The target is an RNA methyltransferase from Actinomycetota.

Target sequence: MSRNVEPPTSVRSARVSAVRALAKKSERITTGQFIAEGIQSVREALTYEPGSISELYATGAMISQHPILSGAVEIADEVLAAMCDTKSPQGVIAVCHLPNISLSSLNATQGRVAILSNVRDPGNAGTIIRSADAFDFDAVLFVEDSVDPWSPKVVRSATGSHWHLPVTYGVSLSDAISWAHSQKCEVIAADLSGEDLLSTPTRAAWLFGNEAWGLSPAELSQADRTFRIPMNGRAESLNLATAAGIVFFLASQAR

Starting minibinder sequence: GLEERREEALEEADEIAERLEELEPENPFDGARRQFARDSRFVDRLARQGIRQATSEQAVDNTAKEYRWWLSLFEDWAEELREEGEELEEAAAQ

Co-folded model of the target and the binder:
């Protein structure tokens, strides 16, 4: 997997610049690649999709500590840090091919789907993917002008879950809803004016909106119905990722 | 039996709630601290309600496992907030 790569020795090398550029969406689209940083993500990539890894770099300390990294190209700590999109590099990074996932290839076998419309915070996106993974969701669909779930920050925040379930982006809300209906899922949208969520259907696509403004009237009108998480006391809304995690847990208990 | 399992889960919930309280961001008037505290307290109430309402040992165990999962998410969130605070302090010092 990294056999034909000469080790970069300078933070200024073209290879380091090329890897760092994958922090930009336009570069990921152009190359068809993304980066996985840290041992959690890299272990999942090596375990589930080793053929998708085009380059693997690690510090000597990480290679010594983790036998799964025996095929990595060893580079100096400062060179690896220059490749990373984080202030706390973990000594390993993989350049991976983006998966080609289309709605037509997906099946909602469990009847648990998340649809995220205009979700912009990479941390929320990553946490929602982690939660969907933990509760055995069929897919997480990023629609409209949402953050790219393959950005380094989202991949890092999801802590390996990208390799456990389909994560798609670049589809419209209407296409995601049509797909959900084809999978016999009811589309249920989060809205503060919605009905209290007292029980969960066995087959649902849960629709969440932007962190600041939620779902627009146009988006809400496309859903089959709306819901809210009942709150006691003086109400400010839950953080989006918290709300999604609660819903996902409840959905996983439906039978 | 079920009541004993329920009591054990509620004792663990007490421990988790204490850890969540320790994780709260330092500034009590910061919007992020308020959001963290609200979310963590809501999740604590939900988990305890689930444990008390559970009708089987498996349901108690599932809810307790869920609460431990929540703790890990809040730990990561607290670390993210701590890092943001350090970045702002460093920028202000320049």
């Amino acid at each position: 997997m990294s056999r034909n790569v000469e080790p970069p020795t300078s933070v200024r090398s073209a290879r380091v610049s090329a890897v760092r550029a994958l922090a930009k969406k336009s570069e990921r689209i152009t190359t068809g690649q993304f980066i996985a940083e840290g041992i959690q993500s890299v272990r999942e990539a090596l375990t589930y999709e080793p053929g998708s890894i085009s380059e693997l770099y690690a510090t000597g300390a990480m290679i010594s500590q983790h036998p799964i990294l025996s095929g990595a190209v060893e580079i100096a700590d400062e060179v690896l840090a220059a490749m990373c999109d984080t202030k706390s590099p973990q000594g390993v990074i993989a350049v991976c091919h983006l998966p080609n996932i289309s709605l037509s290839s997906l099946n909602a076998t469990q009847g648990r789907v998340a649809i995220l419309s205009n979700v912009r915070d990479p941390g929320n996106a990553g946490t929602i993917i982690r939660s969907a993974d933990a509760f055995d969701f069929d897919a997480v669909l990023f629609v409209e002008d949402s953050v790219d779930p393959w950005s380094p920050k989202v991949v890092r925040s999801a802590t390996g879950s990208h390799w456990h379930l389909p994560v798609t982006y670049g589809v419209s809300l209407s296409d995601a809803i049509s797909w959900a209906h084809s999978q016999k899922c009811e589309v249920i949208a989060a809205d503060l004016s919605g009905e209290d969520l007292l029980s969960t259907p066995t087959r649902a696509a849960w629709l969440f909106g932007n962190e600041a403004w939620g779902l627009s009237p146009a988006e809400l009108s496309q859903a089959d119905r709306t819901f809210r998480i009942p709150m006691n006391g003086r109400a400010e809304s839950l953080n989006l990722a918290t709300a999604a995690g609660i819903v996902f847990f409840l959905a996983s208990q439906a039978r | 039996g079920l009541e004993e399992r329920r009591e054990e889960a509620l004792e663990e919930a007490d421990e988790i709630a204490e850890r969540l309280e320790e994780l709260e961001p330092e500034n009590p008037f910061d919007g992020a601290r308020r959001q963290f505290a609200r979310d963590s307290r809501f999740v604590d109430r939900l988990a305890r309600q689930g444990i008390r309402q559970a009708t089987s040992e498996q349901a108690v165990d599932n809810t307790a496992k869920e609460y431990r999962w929540w703790l890990s998410l809040f730990e990561d969130w607290a670390e993210e907030l701590r890092e943001e605070g350090e970045e702002l302090e460093e920028a202000a010092a320049q």

Nothing here has been measured: the structures and the effects on binding are all computational predictions.

The first candidate, L46V in the binder's second helix, is predicted to be deleterious. Binder Leu46 rests against target Ile246, and with valine the model cannot place the binder reliably. Valine is hydrophobic too, but it is shorter and less comfortable in a helix, so it may fail to reach its partner.

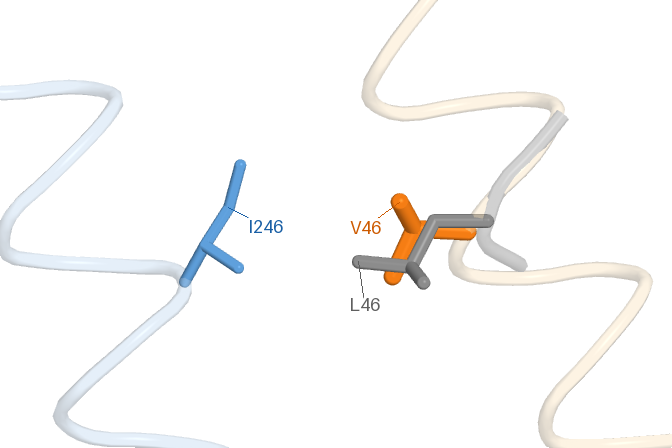
L46V beside target Ile246, with the old side chain in gray, the new one in orange and the target in blue. Dashes in these pictures mark polar contacts in a single prediction; a bond that most other predictions lack is treated as absent in the text.

R38A, on the same helix, is also less likely to bind, by the model. Binder Arg38 lies against target loop residue Glu236, while the alanine candidate has no dependable pose. A methyl group may be a poor neighbor for this charged spot, and the parent sequence, the best so far, stays unchanged.

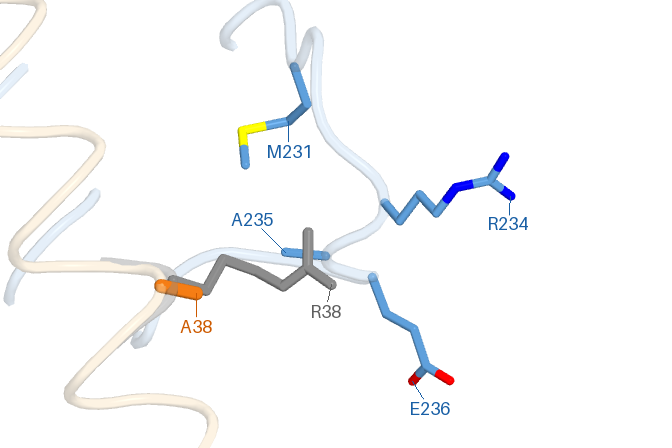
R38A with target Met231, Arg234, Ala235 and Glu236.

Next door, D39T is predicted to be strongly deleterious. Binder Asp39 hydrogen-bonds to target Thr242 and the backbone of Asn239, while fitting against Leu238 and Thr242. Threonine gives no trustworthy complex, probably because a single hydroxyl on a branched side chain cannot bridge those partners as a carboxylate does.

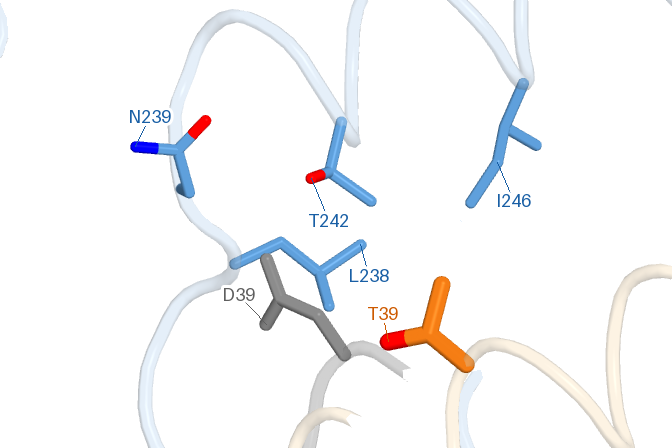
D39T among target Leu238, Asn239, Thr242 and Ile246.

With R38S the prediction is neutral, and the parent sequence keeps its arginine. Serine only grazes target Glu236, so arginine's length and charge appear dispensable. Set beside alanine, this suggests that some polarity is useful here, although the contacts do not settle it.

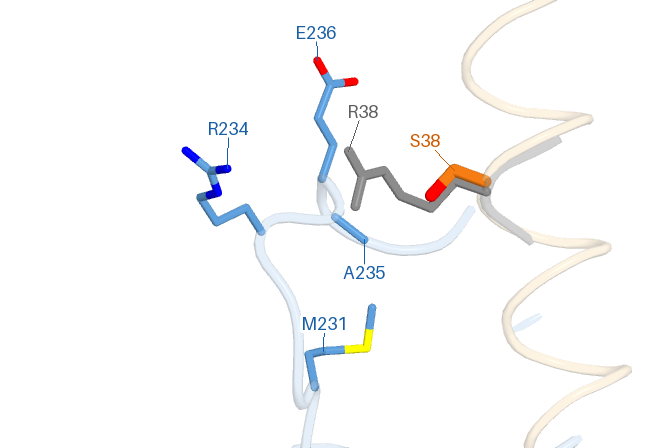
R38S with target Met231, Arg234, Ala235 and Glu236.

The replacement F42W makes the design less likely to bind, by the model. From the second helix, binder Phe42 nestles among target Ile229, Met231, Leu238 and Ile246. The tryptophan candidate cannot be docked with confidence, and a plausible reading is that this hydrophobic pocket accommodates a phenyl ring better than a bulkier indole.

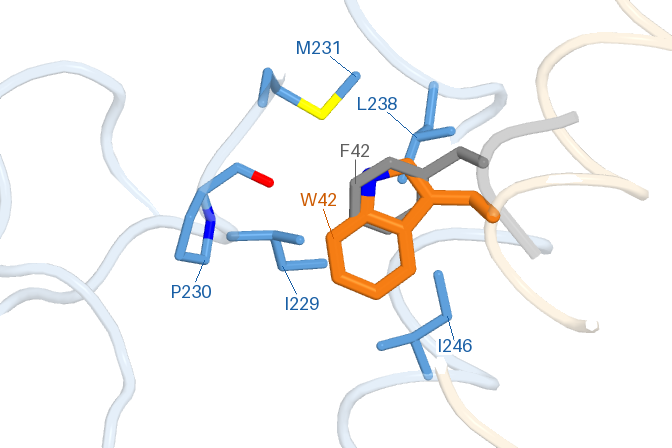
F42W among target Ile229, Pro230, Met231, Leu238 and Ile246.

In the binder's third helix, N62R is predicted to be beneficial. Binder Asn62 only brushes target Phe249 and Gln253, whereas arginine lies along Gln253 and hydrogen-bonds to it. Engaging that glutamine probably accounts for the gain, and N62R enters the parent sequence.

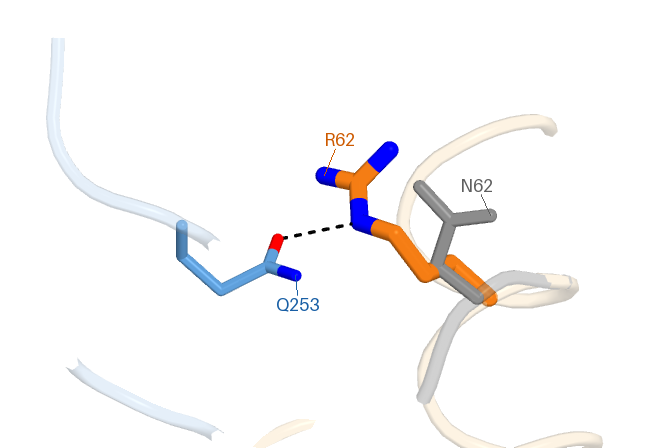
N62R beside target Gln253.

Back on the second helix, R45Y is far less likely to bind, by the model. Binder Arg45 has no persistent contact with the target, and the tyrosine candidate yields no reliable pose, so the contacts leave this loss unexplained. The arginine stays.

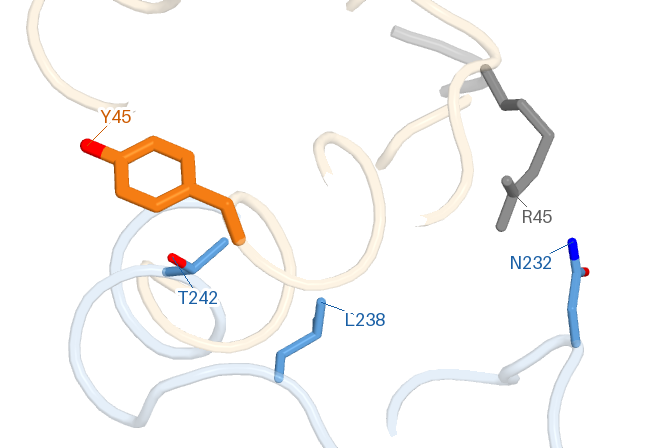
R45Y laid onto the parent's pose, with target Asn232, Leu238 and Thr242.

For V43H, the predicted effect is again strongly deleterious. Binder Val43, also on the second helix, just skims target Thr242, and with histidine the model finds no convincing arrangement. There may be too little room for a larger, more polar ring.

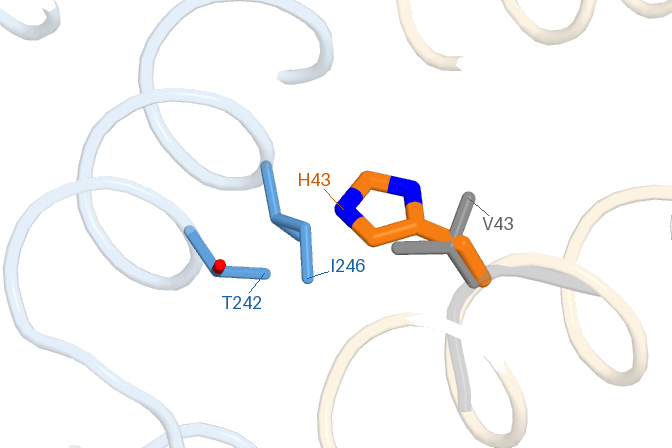
V43H laid onto the parent's pose, with target Thr242 and Ile246.

Q35Y, earlier in that helix, leaves the design much less likely to bind, by the model. In the parent sequence, binder Gln35 sits against target Asn239, while the tyrosine candidate's placement is uncertain. A flexible amide presumably suits this polar stretch of target loop better than a rigid aromatic ring, and glutamine is retained.

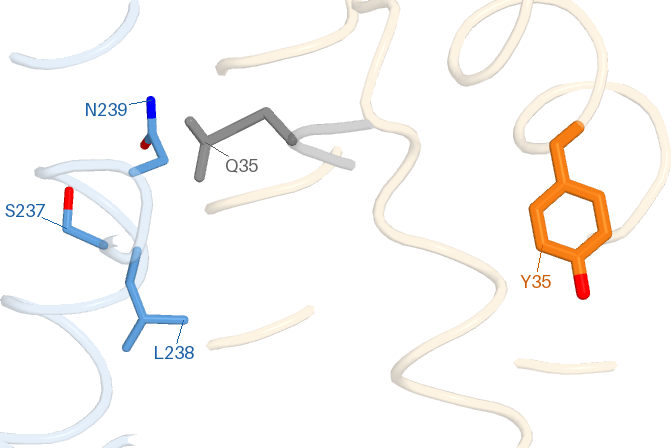
Q35Y laid onto the parent's pose, with target Ser237, Leu238 and Asn239.

The candidate W69F, on the third helix, is more likely to bind, by the model. Binder Trp69 covers Ser131, Ala134 and Phe135 on a target helix. Phenylalanine keeps these contacts and adds target Arg130, while binder Leu73 picks up target Thr127. The smaller ring may let the helices settle together, though the starting design makes both added contacts with tryptophan, so they are at best a partial explanation. W69F is carried forward.

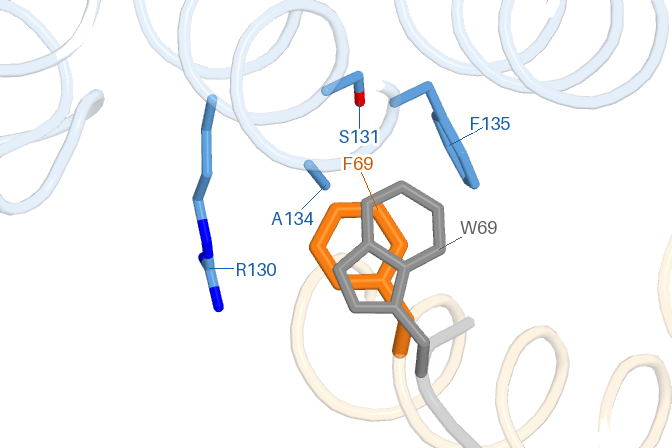
W69F with target Arg130, Ser131, Ala134 and Phe135.

A turn away, E66F is predicted to be beneficial. Binder Glu66 leans on target Phe249, and phenylalanine reaches both Phe249 and Phe135, although binder Trp70 loses touch with target Ile246. The likely advantage is that a nonpolar ring replaces a carboxylate on an aromatic surface that offers the charge little compensation. This candidate becomes the parent sequence.

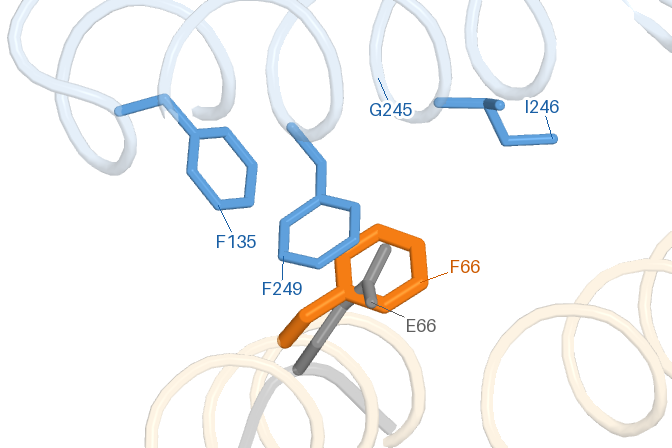
E66F among target Phe135, Gly245, Ile246 and Phe249.

R62N, which restores the starting residue, is predicted to be neutral. Binder Arg62 hydrogen-bonds to target Gln253, but in this background asparagine makes that bond too and also rests against the glutamine. What seems to matter is engaging Gln253, which either side chain can now do. The parent sequence retains Arg62.

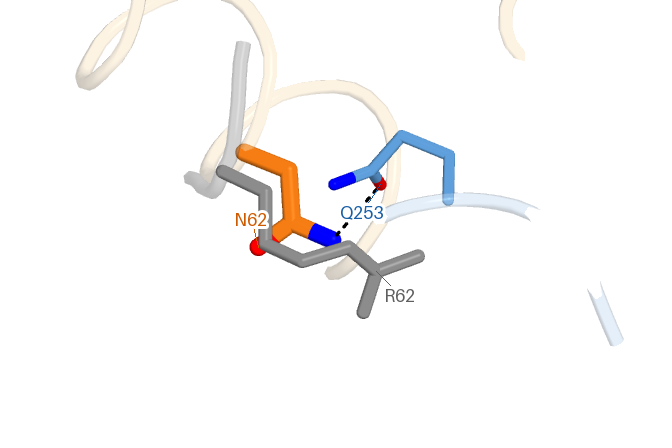
R62N beside target Gln253.

By the model, W70M in the third helix makes the design more likely to bind. Methionine lies against target Thr242 and Gly245 just as binder Trp70 does, and binder Phe66 gives up its contact with target Phe135, so the contacts offer no clear reason for the gain. Perhaps a slim, flexible side chain fits this close approach to the target helix more easily. W70M is kept.

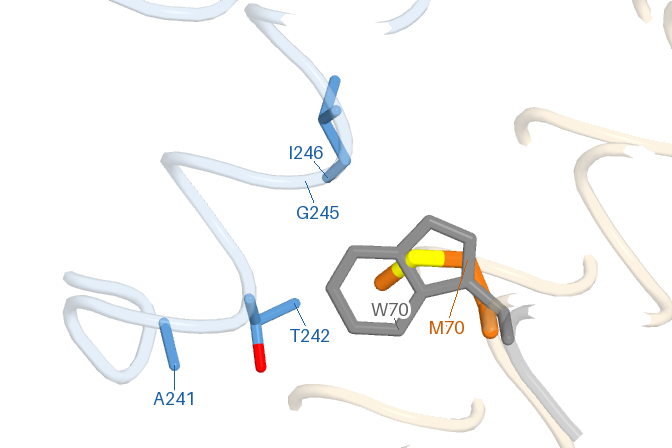
W70M with target Ala241, Thr242, Gly245 and Ile246.

Further along that helix, L73N is about as likely to bind as the parent sequence, by the model. Binder Leu73 contacts target Thr127 and Arg130. Asparagine keeps the Thr127 contact and hydrogen-bonds to target Arg130 and Ser131, while binder Arg38 gains a salt bridge to target Glu236. These polar interactions may only repay the cost of shedding water, and leucine remains.

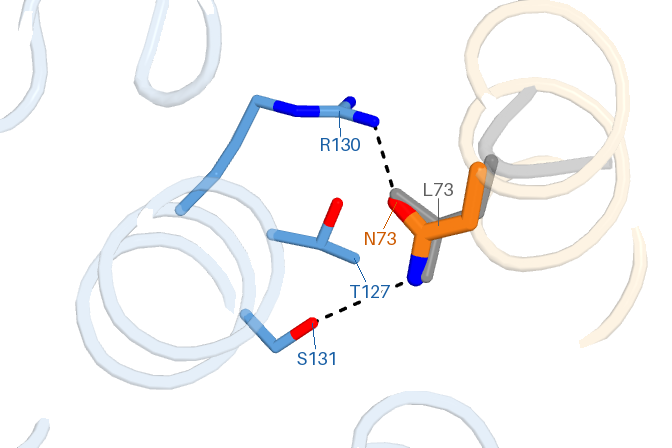
L73N with target Thr127, Arg130 and Ser131.

The replacement T63V, also in the third helix, is predicted to be neutral and is not adopted. Binder Thr63 and the similarly shaped valine each make only glancing contact with target Phe249, so exchanging a hydroxyl for a methyl probably changes little at the interface.

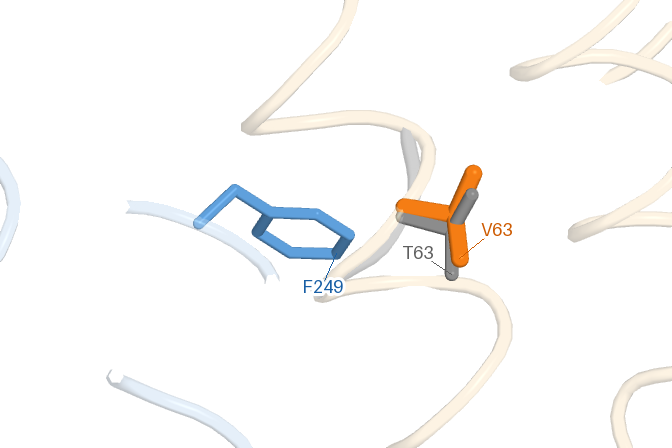
T63V beside target Phe249.

The best design overall combines N62R, E66F, W69F and W70M, all on the binder's third helix. By the model, it is far more likely to bind than the starting sequence, and its interface is predicted with confidence.

Final sequence: GLEERREEALEEADEIAERLEELEPENPFDGARRQFARDSRFVDRLARQGIRQATSEQAVDRTAKFYRFMLSLFEDWAEELREEGEELEEAAAQ

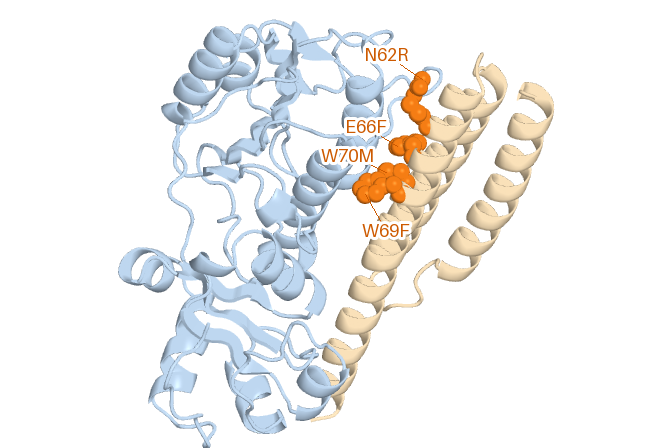
The whole final complex, with the target in pale blue, the binder in pale orange and the side chains that differ from the start as orange spheres.

On the binder's second helix, the predictions favor keeping the existing fit: Gln35 and Asp39 for hydrogen bonds to the target loop at Ser237 and Asn239, Phe42 for the hydrophobic pocket, and Leu46 against target Ile246. They disfavor threonine at binder position 39, valine at 46, and the bulky rings tried at 35, 42, 43 and 45, even where the original residue makes little contact. Binder position 38 accepts arginine or serine better than alanine.

On the third helix, the predictions favor moderately sized hydrophobic side chains over glutamate at 66 or tryptophan at 69 and 70. In the final model, binder Phe66 meets target Ile246 and Phe249, binder Phe69 covers the target helix from Arg130 to Phe135, and binder Met70 sits on target Thr242 and Gly245. Salt bridges from binder Asp76 and Glu80 to target Arg130 and Lys153, respectively, flank this patch, though no candidate tests them. Once the phenylalanines are in place, the binder tolerates arginine or asparagine at 62, threonine or valine at 63, and leucine or asparagine at 73, where extra hydrogen bonds bring no predicted gain.